Nanobody variants against an elongation factor 1-gamma domain

The target was the GST C-terminal domain of probable elongation factor 1-gamma 1 from Arabidopsis thaliana.

Target sequence: SLIEYAQIEQWIDFSSLEIYASILRWFGPRMGFMPYSAPAEEGAISTLKRALDALNTHLTSNTYLVGHSITLADIITVCNLNLGFATVMTKKFTSEFPHVERYFWTVVNQPNFTKVLGDVKQTEAVPPI

Starting nanobody, numbered sequentially along the chain: EVQLVESGGGLVQPGGSLTLSCAASGSSSTPLVMAWYRQAPGKKRELVAGIFIGGQTLYMDSVKGRFTISRDNAKNSVYLQMNSLRAEDTAVYYCAALLNDGPAAPFYWGQGTLVTVSS

Here is the predicted structure of the unmutated complex.
């Protein structure tokens, strides 16, 4: 429907602008994408936590982002979360967002995602600078 | 074991073009990120361009509009099309891949391919 299409577009924009961008600003300096700055990293983590809190709240009563089945919104969001889970988002960090954790592992372990992403593992540590 | 093999480097005139290629082998999963780094004599290694598993790209400012990164997930390969080359692009170019197969998602590196831009 038009309403569901609009919701999908809104979630894709949220995922890209709030989740992906924040994760990149956190782990990017540690990959050499940009100079390291502690205040900038703190800002990126703060922004990411606000975004994950909003996502966590939505997922309290929703299995998927839009409607009752996987859509492009979920595919994009889980791929963006996978970047974070694999690099900077340790179990200690993600335990603050239990519905995001449930959602991520539920979706990424489905056969179609495993076929594309392989065995997904959560990082045990933030990469050193 | 994971191995990254670069090719396509060489000598080129200013304003010319080169295409770098890199293939990753020995991986059980598709890399999350594939990237090109470069290191000029006496300088730190720096990111040139990166491409994520979802197709998103990132470029350093000095190469935007001149370089294009792309990847072929079926071949676990990444390419760097370099146009309008300048003397300051002279460097050893390294392919890198981020795989989710270790405790801190280790970065794997190729051996490097030399690009020289000179008249």
């Amino acid at each position: 429907s038009l309403i569901e299409y609009a919701q999908i577009e809104q979630w894709i924009d949220f995922s890209s602008l709030e989740i992906y961008a924040s994760i990149l600003r956190w782990f990017g300096p540690r990959m050499g994408f940009m100079p390291y700055s502690a205040p900038a990293e703190e800002g990126a983590i703060s922004t990411l936590k606000r975004a994950l809190d909003a996502l966590n709240t939505h997922l309290t009563s929703n299995t998927y982002l839009v409607g009752h089945s996987i859509t492009l919104a979920d595919i994009i969001t889980v791929c963006n979360l996978n970047l974070g889970f694999a690099t900077v988002m340790t179990k200690k960090f993600t335990s603050e967002f239990p519905h995001v954790e449930r959602y991520f592992w539920t979706v990424v372990n489905q056969p179609n995602f495993t076929k594309v992403l392989g065995d997904v593992k959560q990082t045990e540590a933030v990469p050193p600078i | 074991e994971v191995q990254l093999v670069e090719s396509g480097g060489g000598l080129v005139q200013p304003g010319g073009s080169l295409t770098l290629s890199c293939a990753a082998s020995g991986s059980s999963s598709t890399p999350l990120v594939m990237a090109w780094y470069r290191q000029a004599p006496g300088k730190k290694r720096e990111l040139v361009a990166g491409i994520f598993i979802g197709g998103q790209t990132l470029y350093m400012d000095s190469v935007k509009g001149r370089f294009t990164i792309s990847r072929d997930n079926a071949k676990n390969s990444v390419y760097l099309q370099m146009n309008s080359l300048r003397a300051e692009d002279t460097a050893v170019y390294y392919c890198a891949a981020l795989l989710n197969d270790g405790p801190a998602a280790p970065f794997y590196w190729g051996q490097g391919t030399l690009v020289t831009v000179s008249s």

All structures and binding effects here are model predictions, and experiments might show something different.

1. Carrying L58→I, the binder was probably no different in affinity from the starting design, which remained the baseline. In CDR2, L58 had rested against target F33, whereas isoleucine only grazed target F33 and M34. Binder F52 meanwhile picked up target L24. Both side chains at position 58 were hydrophobic and of equal size, which may explain why the shift mattered little.

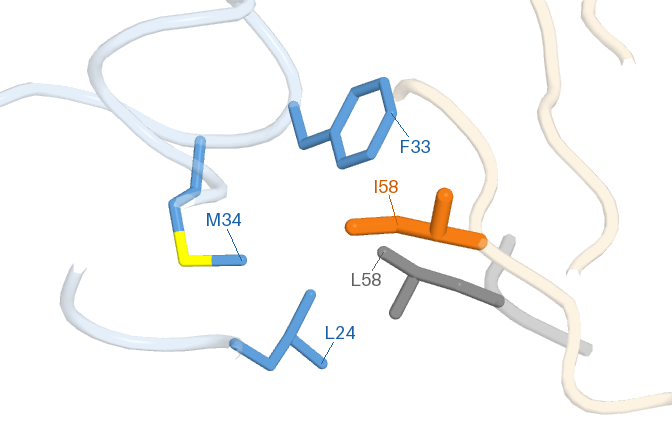
L58→I beside target L24, F33 and M34, with the old side chain gray, the new one orange and target residues blue. These views use one predicted model apiece and draw its polar contacts as dashes; the description keeps to bonds found in a majority of the models.

2. There was reason to expect that N100→D made binding weaker, and the edit was dropped. In CDR3, N100 had contacted target A86 and K121 and hydrogen-bonded to the K121 backbone. The variant could not be placed reliably on the target. Aspartate keeps asparagine's shape but adds a charge and lacks its hydrogen-bond donor, and either difference could have been responsible.

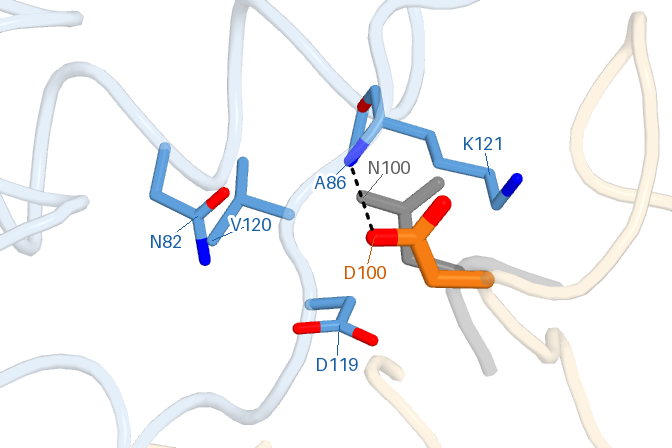
N100→D with target N82, A86 and D119 to K121.

3. Re: T30→L + N100→E, the prediction was looser binding, and neither edit was kept. Binder T30, in CDR1, had hydrogen-bonded to the backbone of target V116, and binder N100 to that of target K121. No dependable complex emerged for the variant. Together with step 2, this suggested that an acid suited position 100 poorly, although the leucine's share was unknown.

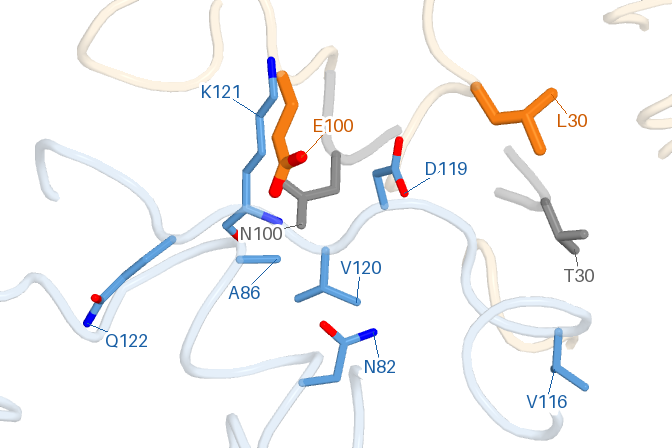
T30→L + N100→E with target residues including A86, V116 and K121.

4. Computed G54→L against the baseline; the outcome was strongly positive for binding. Glycine at this CDR2 position had made no lasting contact, while leucine reached I76 and C79 on a target helix, probably burying nonpolar surface that had been left uncovered. Binder T30 also gained a backbone-to-backbone hydrogen bond with target V116, and binder F52 and F107 met target L24 and F33, respectively. This variant became the baseline.

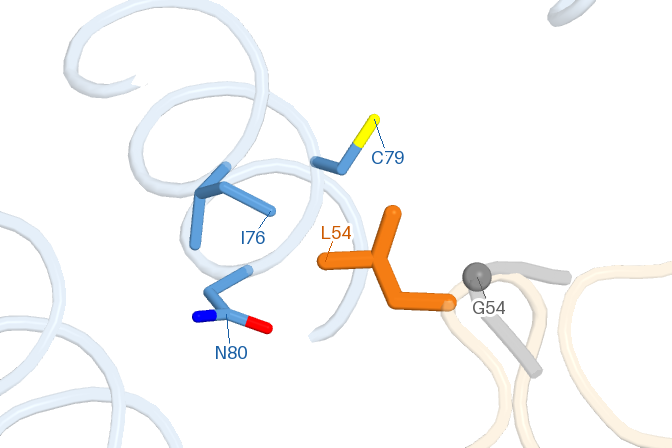
G54→L beside target I76, C79 and N80.

5. Flagged F52→V as probably far looser than the baseline. The CDR2 phenylalanine had lain among target Y20, L24, F27, F33 and L83, and valine retained only Y20. The hydrogen bond from binder Q56 to target N80 also disappeared. A small branched side chain apparently could not span this cluster of rings and leucines, so F52 stayed.

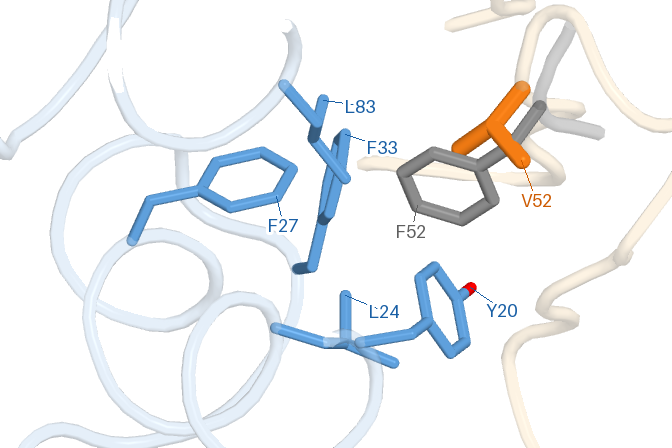
F52→V among target Y20, L24, F27, F33 and L83.

6. Carrying L54→S + L98→S, the binder was probably much weaker than the baseline, and the pair was discarded. S54 lost target I76 and only brushed C79, while S98, in CDR3, lost target F27. Binder T30 gave up its backbone bond to target V116 and binder F52 left target Y20 and L24, though binder I53 gained target L117. Small polar side chains plausibly left hydrophobic surface exposed, but the cost could not be divided between the edits.

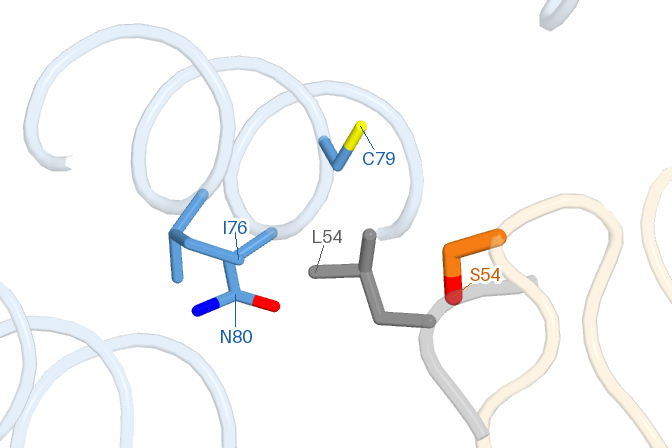
The L54→S edit of this pair, with target I76, C79 and N80.

7. There was reason to expect that F52→L made binding far weaker, so the baseline stood. Like valine, leucine held only target Y20, losing L24, F27, F33 and L83, and binder Q56 again lost its bond to target N80. Since a larger aliphatic group also fell well short, the site seemed to need the breadth and flat shape of the ring as well as its hydrophobicity.

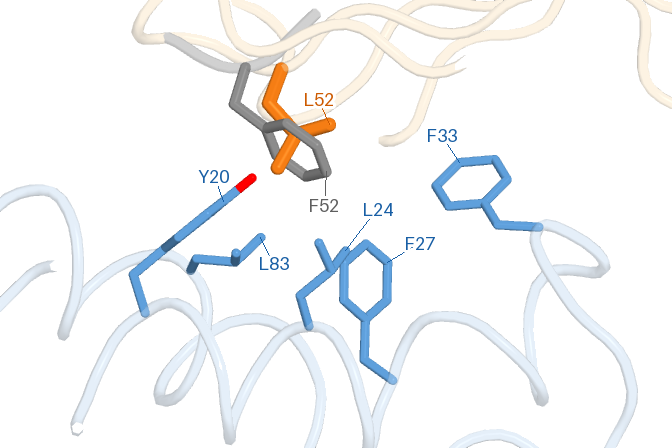
F52→L among target Y20, L24, F27, F33 and L83.

8. Re: L32→W, the binder was predicted to hold the target much more loosely, and leucine was retained. This CDR1 residue had only skimmed target N82 and A86, yet the tryptophan variant had no trustworthy bound arrangement. The bulky indole may have crowded the interface or distorted the loop, but there were no new contacts from which to judge.

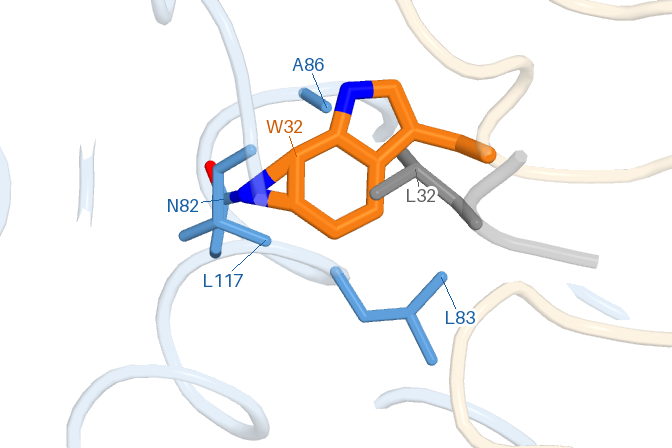
L32→W near target N82, L83, A86 and L117.

9. Computed I53→L against the baseline; the outcome was essentially flat for binding, and the edit was not carried forward. Both isomers at this CDR2 position made only glancing contact with target C79, V116 and L117, so the placement of the branch probably mattered little. Binder P103 lost its packing against target E124 without an evident net cost.

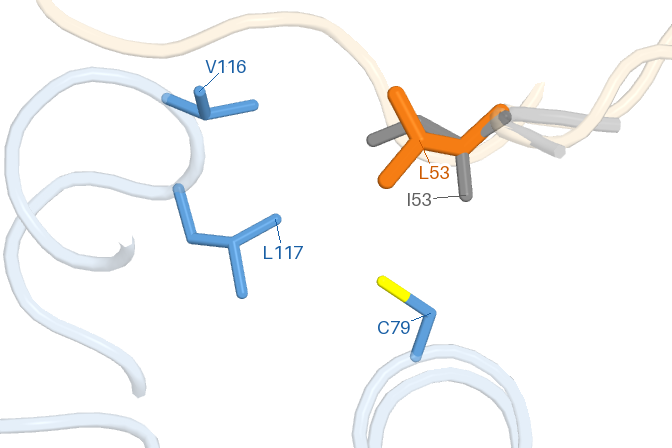
I53→L beside target C79, V116 and L117.

10. Flagged A104→I as probably tighter than the baseline. The CDR3 alanine had had no consistent partner, whereas isoleucine lay against A125 and P127 in a target loop. Neighbouring binder P103 gained a backbone-to-backbone hydrogen bond with target E124, and binder L32 settled against target A86. The longer nonpolar side chain plausibly helped hold the two loops together. I104 joined L54 in the baseline.

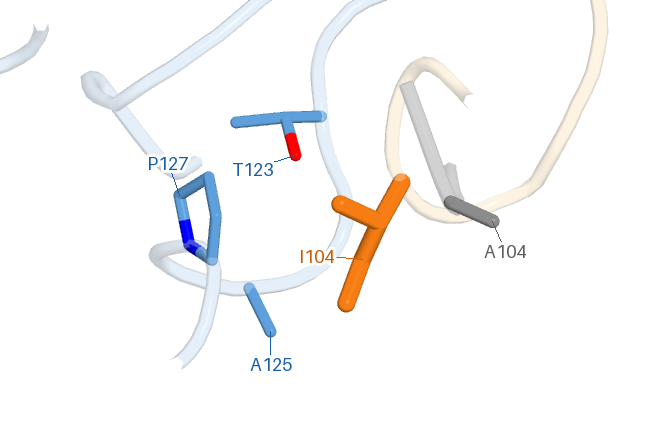
A104→I with target T123, A125 and P127.

11. Carrying T30→Y, the binder probably bound about as well as the baseline, which was left unchanged. Threonine had hydrogen-bonded to the backbone of target V116. Tyrosine bonded to it through its own backbone and also leaned against that valine. A main-chain bond requires no particular side chain, which may explain the tolerance, and the added packing brought no clear predicted benefit.

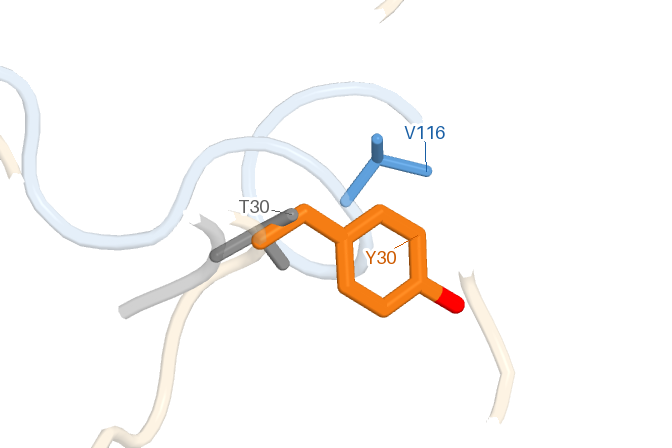
T30→Y next to target V116.

12. There was reason to expect that T30→V + L58→I made binding stronger, and both edits entered the baseline. V30 kept a hydrogen bond to the backbone of target V116 and added nonpolar contact with it. I58 held target F33 but lost the leucine's contact with L24. Binder V33 gained target M31, while binder F52 lost target F27. L58→I alone had been neutral in step 1, hinting at a role for valine, but that was on an earlier baseline, and Y30 had made similar contacts without benefit. Neither edit could be credited alone.

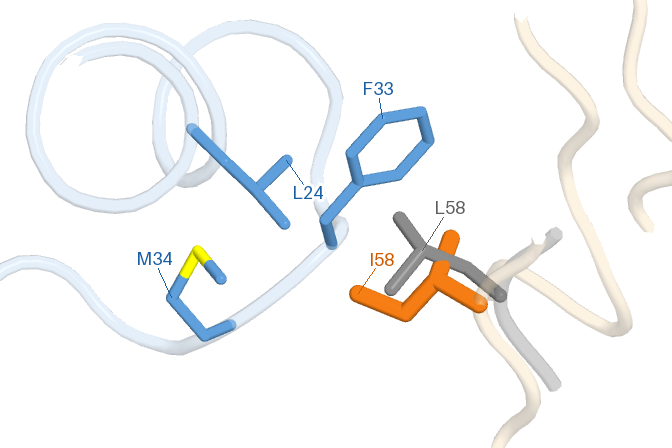
The L58→I edit of this pair, with target L24, F33 and M34.

13. Re: P103→N, modelled binding was looser, and proline stayed. P103 had both rested on target E124 and shared a backbone hydrogen bond with it, while asparagine found no stable partner. Binder L32 and V33 lost target A86 and M31, although binder F52, A105 and F107 gained target F27, P127 and F33, respectively. Proline's rigid ring may have held CDR3 in a shape suited to the target loop.

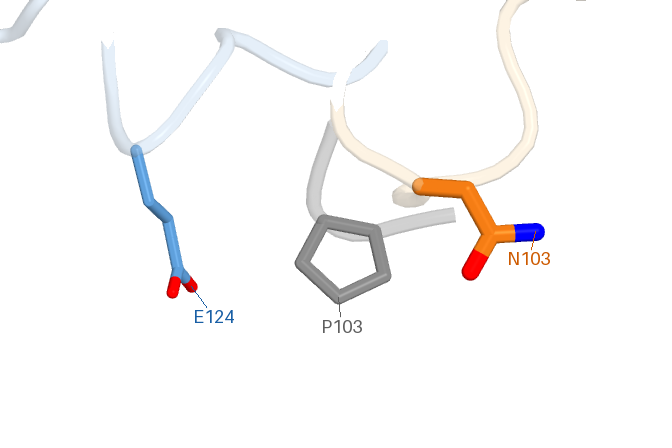
P103→N next to target E124.

14. Computed L98→K against the baseline; the outcome was strongly negative for binding, and the edit was rejected. Leucine had sat against target F27, but lysine left that ring and lightly touched target A86 and T87. Binder L32, V33 and I104 lost target A86, M31 and A125, respectively. New contacts from binder F52 to target F27, and from binder N100 to target N82 and V120, did not compensate. A charged group was probably hard to accommodate in this nonpolar patch.

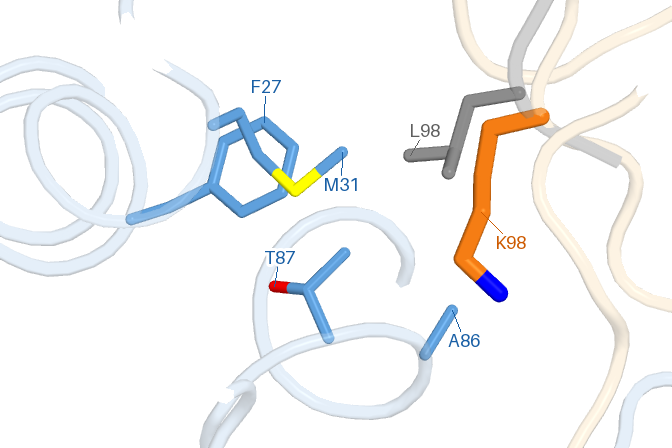
L98→K among target F27, M31, A86 and T87.

15. Flagged L54→H + A105→H as probably far looser than the baseline, and neither edit was adopted. H54 kept target C79 but lost I76. In CDR3, where alanine had only grazed target A86, H105 contacted A86 and T123 and hydrogen-bonded to the A86 backbone. Binder Q56 gained a bond to target Y20, but binder V30 and V33 parted from target V116 and M31. Losing leucine's nonpolar fit was a plausible cause, consistent with steps 4 and 6, though neither histidine was tested alone.

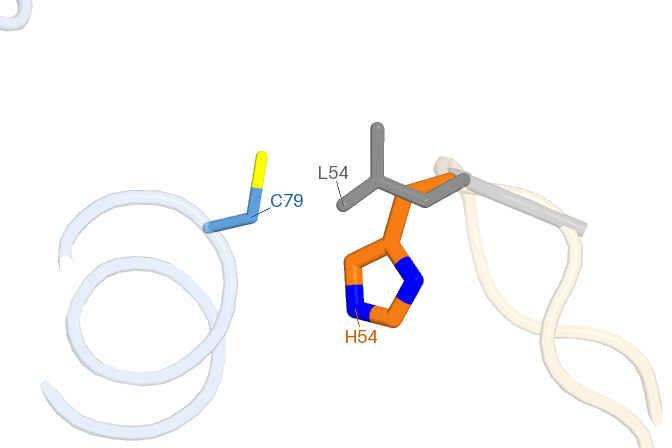
L54→H beside target C79, with the old binder superimposed on the new pose.

The best design overall was the baseline from step 12, carrying T30→V + G54→L + L58→I + A104→I. It had a confidently modelled interface and was predicted to bind far better than the start.

Final sequence: EVQLVESGGGLVQPGGSLTLSCAASGSSSVPLVMAWYRQAPGKKRELVAGIFILGQTIYMDSVKGRFTISRDNAKNSVYLQMNSLRAEDTAVYYCAALLNDGPIAPFYWGQGTLVTVSS

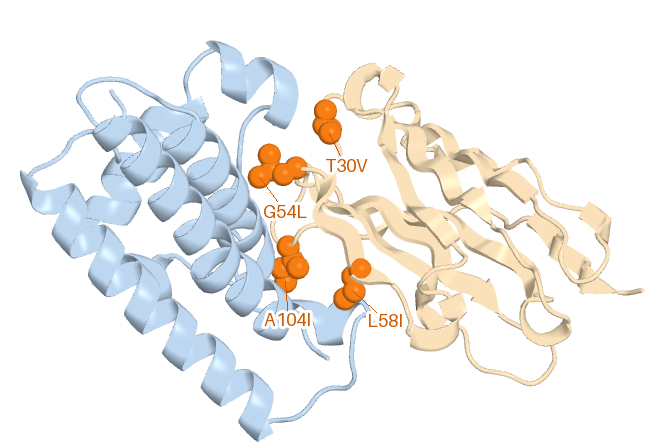
The whole final complex, with the target pale blue, the binder pale orange and side chains that differ from the start as orange spheres.

Against this target, the predictions favored well-fitted hydrophobic side chains supported by hydrogen bonds to the target backbone. The clearest preferences were phenylalanine at binder position 52, among target Y20, L24, F33 and L83; leucine at 54, over target I76 and C79; and leucine at 98, against target F27. Along the target loop from K121 to P127, they favored a neutral amide at binder position 100, proline at 103 and isoleucine at 104. Binder Y37, L47 and F107 covered target M31 and F33, and binder Q56 bonded to target N80, but these were never varied.

Binder positions 30, 53 and 58 were more forgiving, with V30 and I58 favored as a pair. The predictions argued against smaller aliphatic residues at 52, tryptophan at 32, lysine at 98, acids at 100 and asparagine at 103. Glycine at 54 was disfavored too, as were the paired edits that put a polar residue there.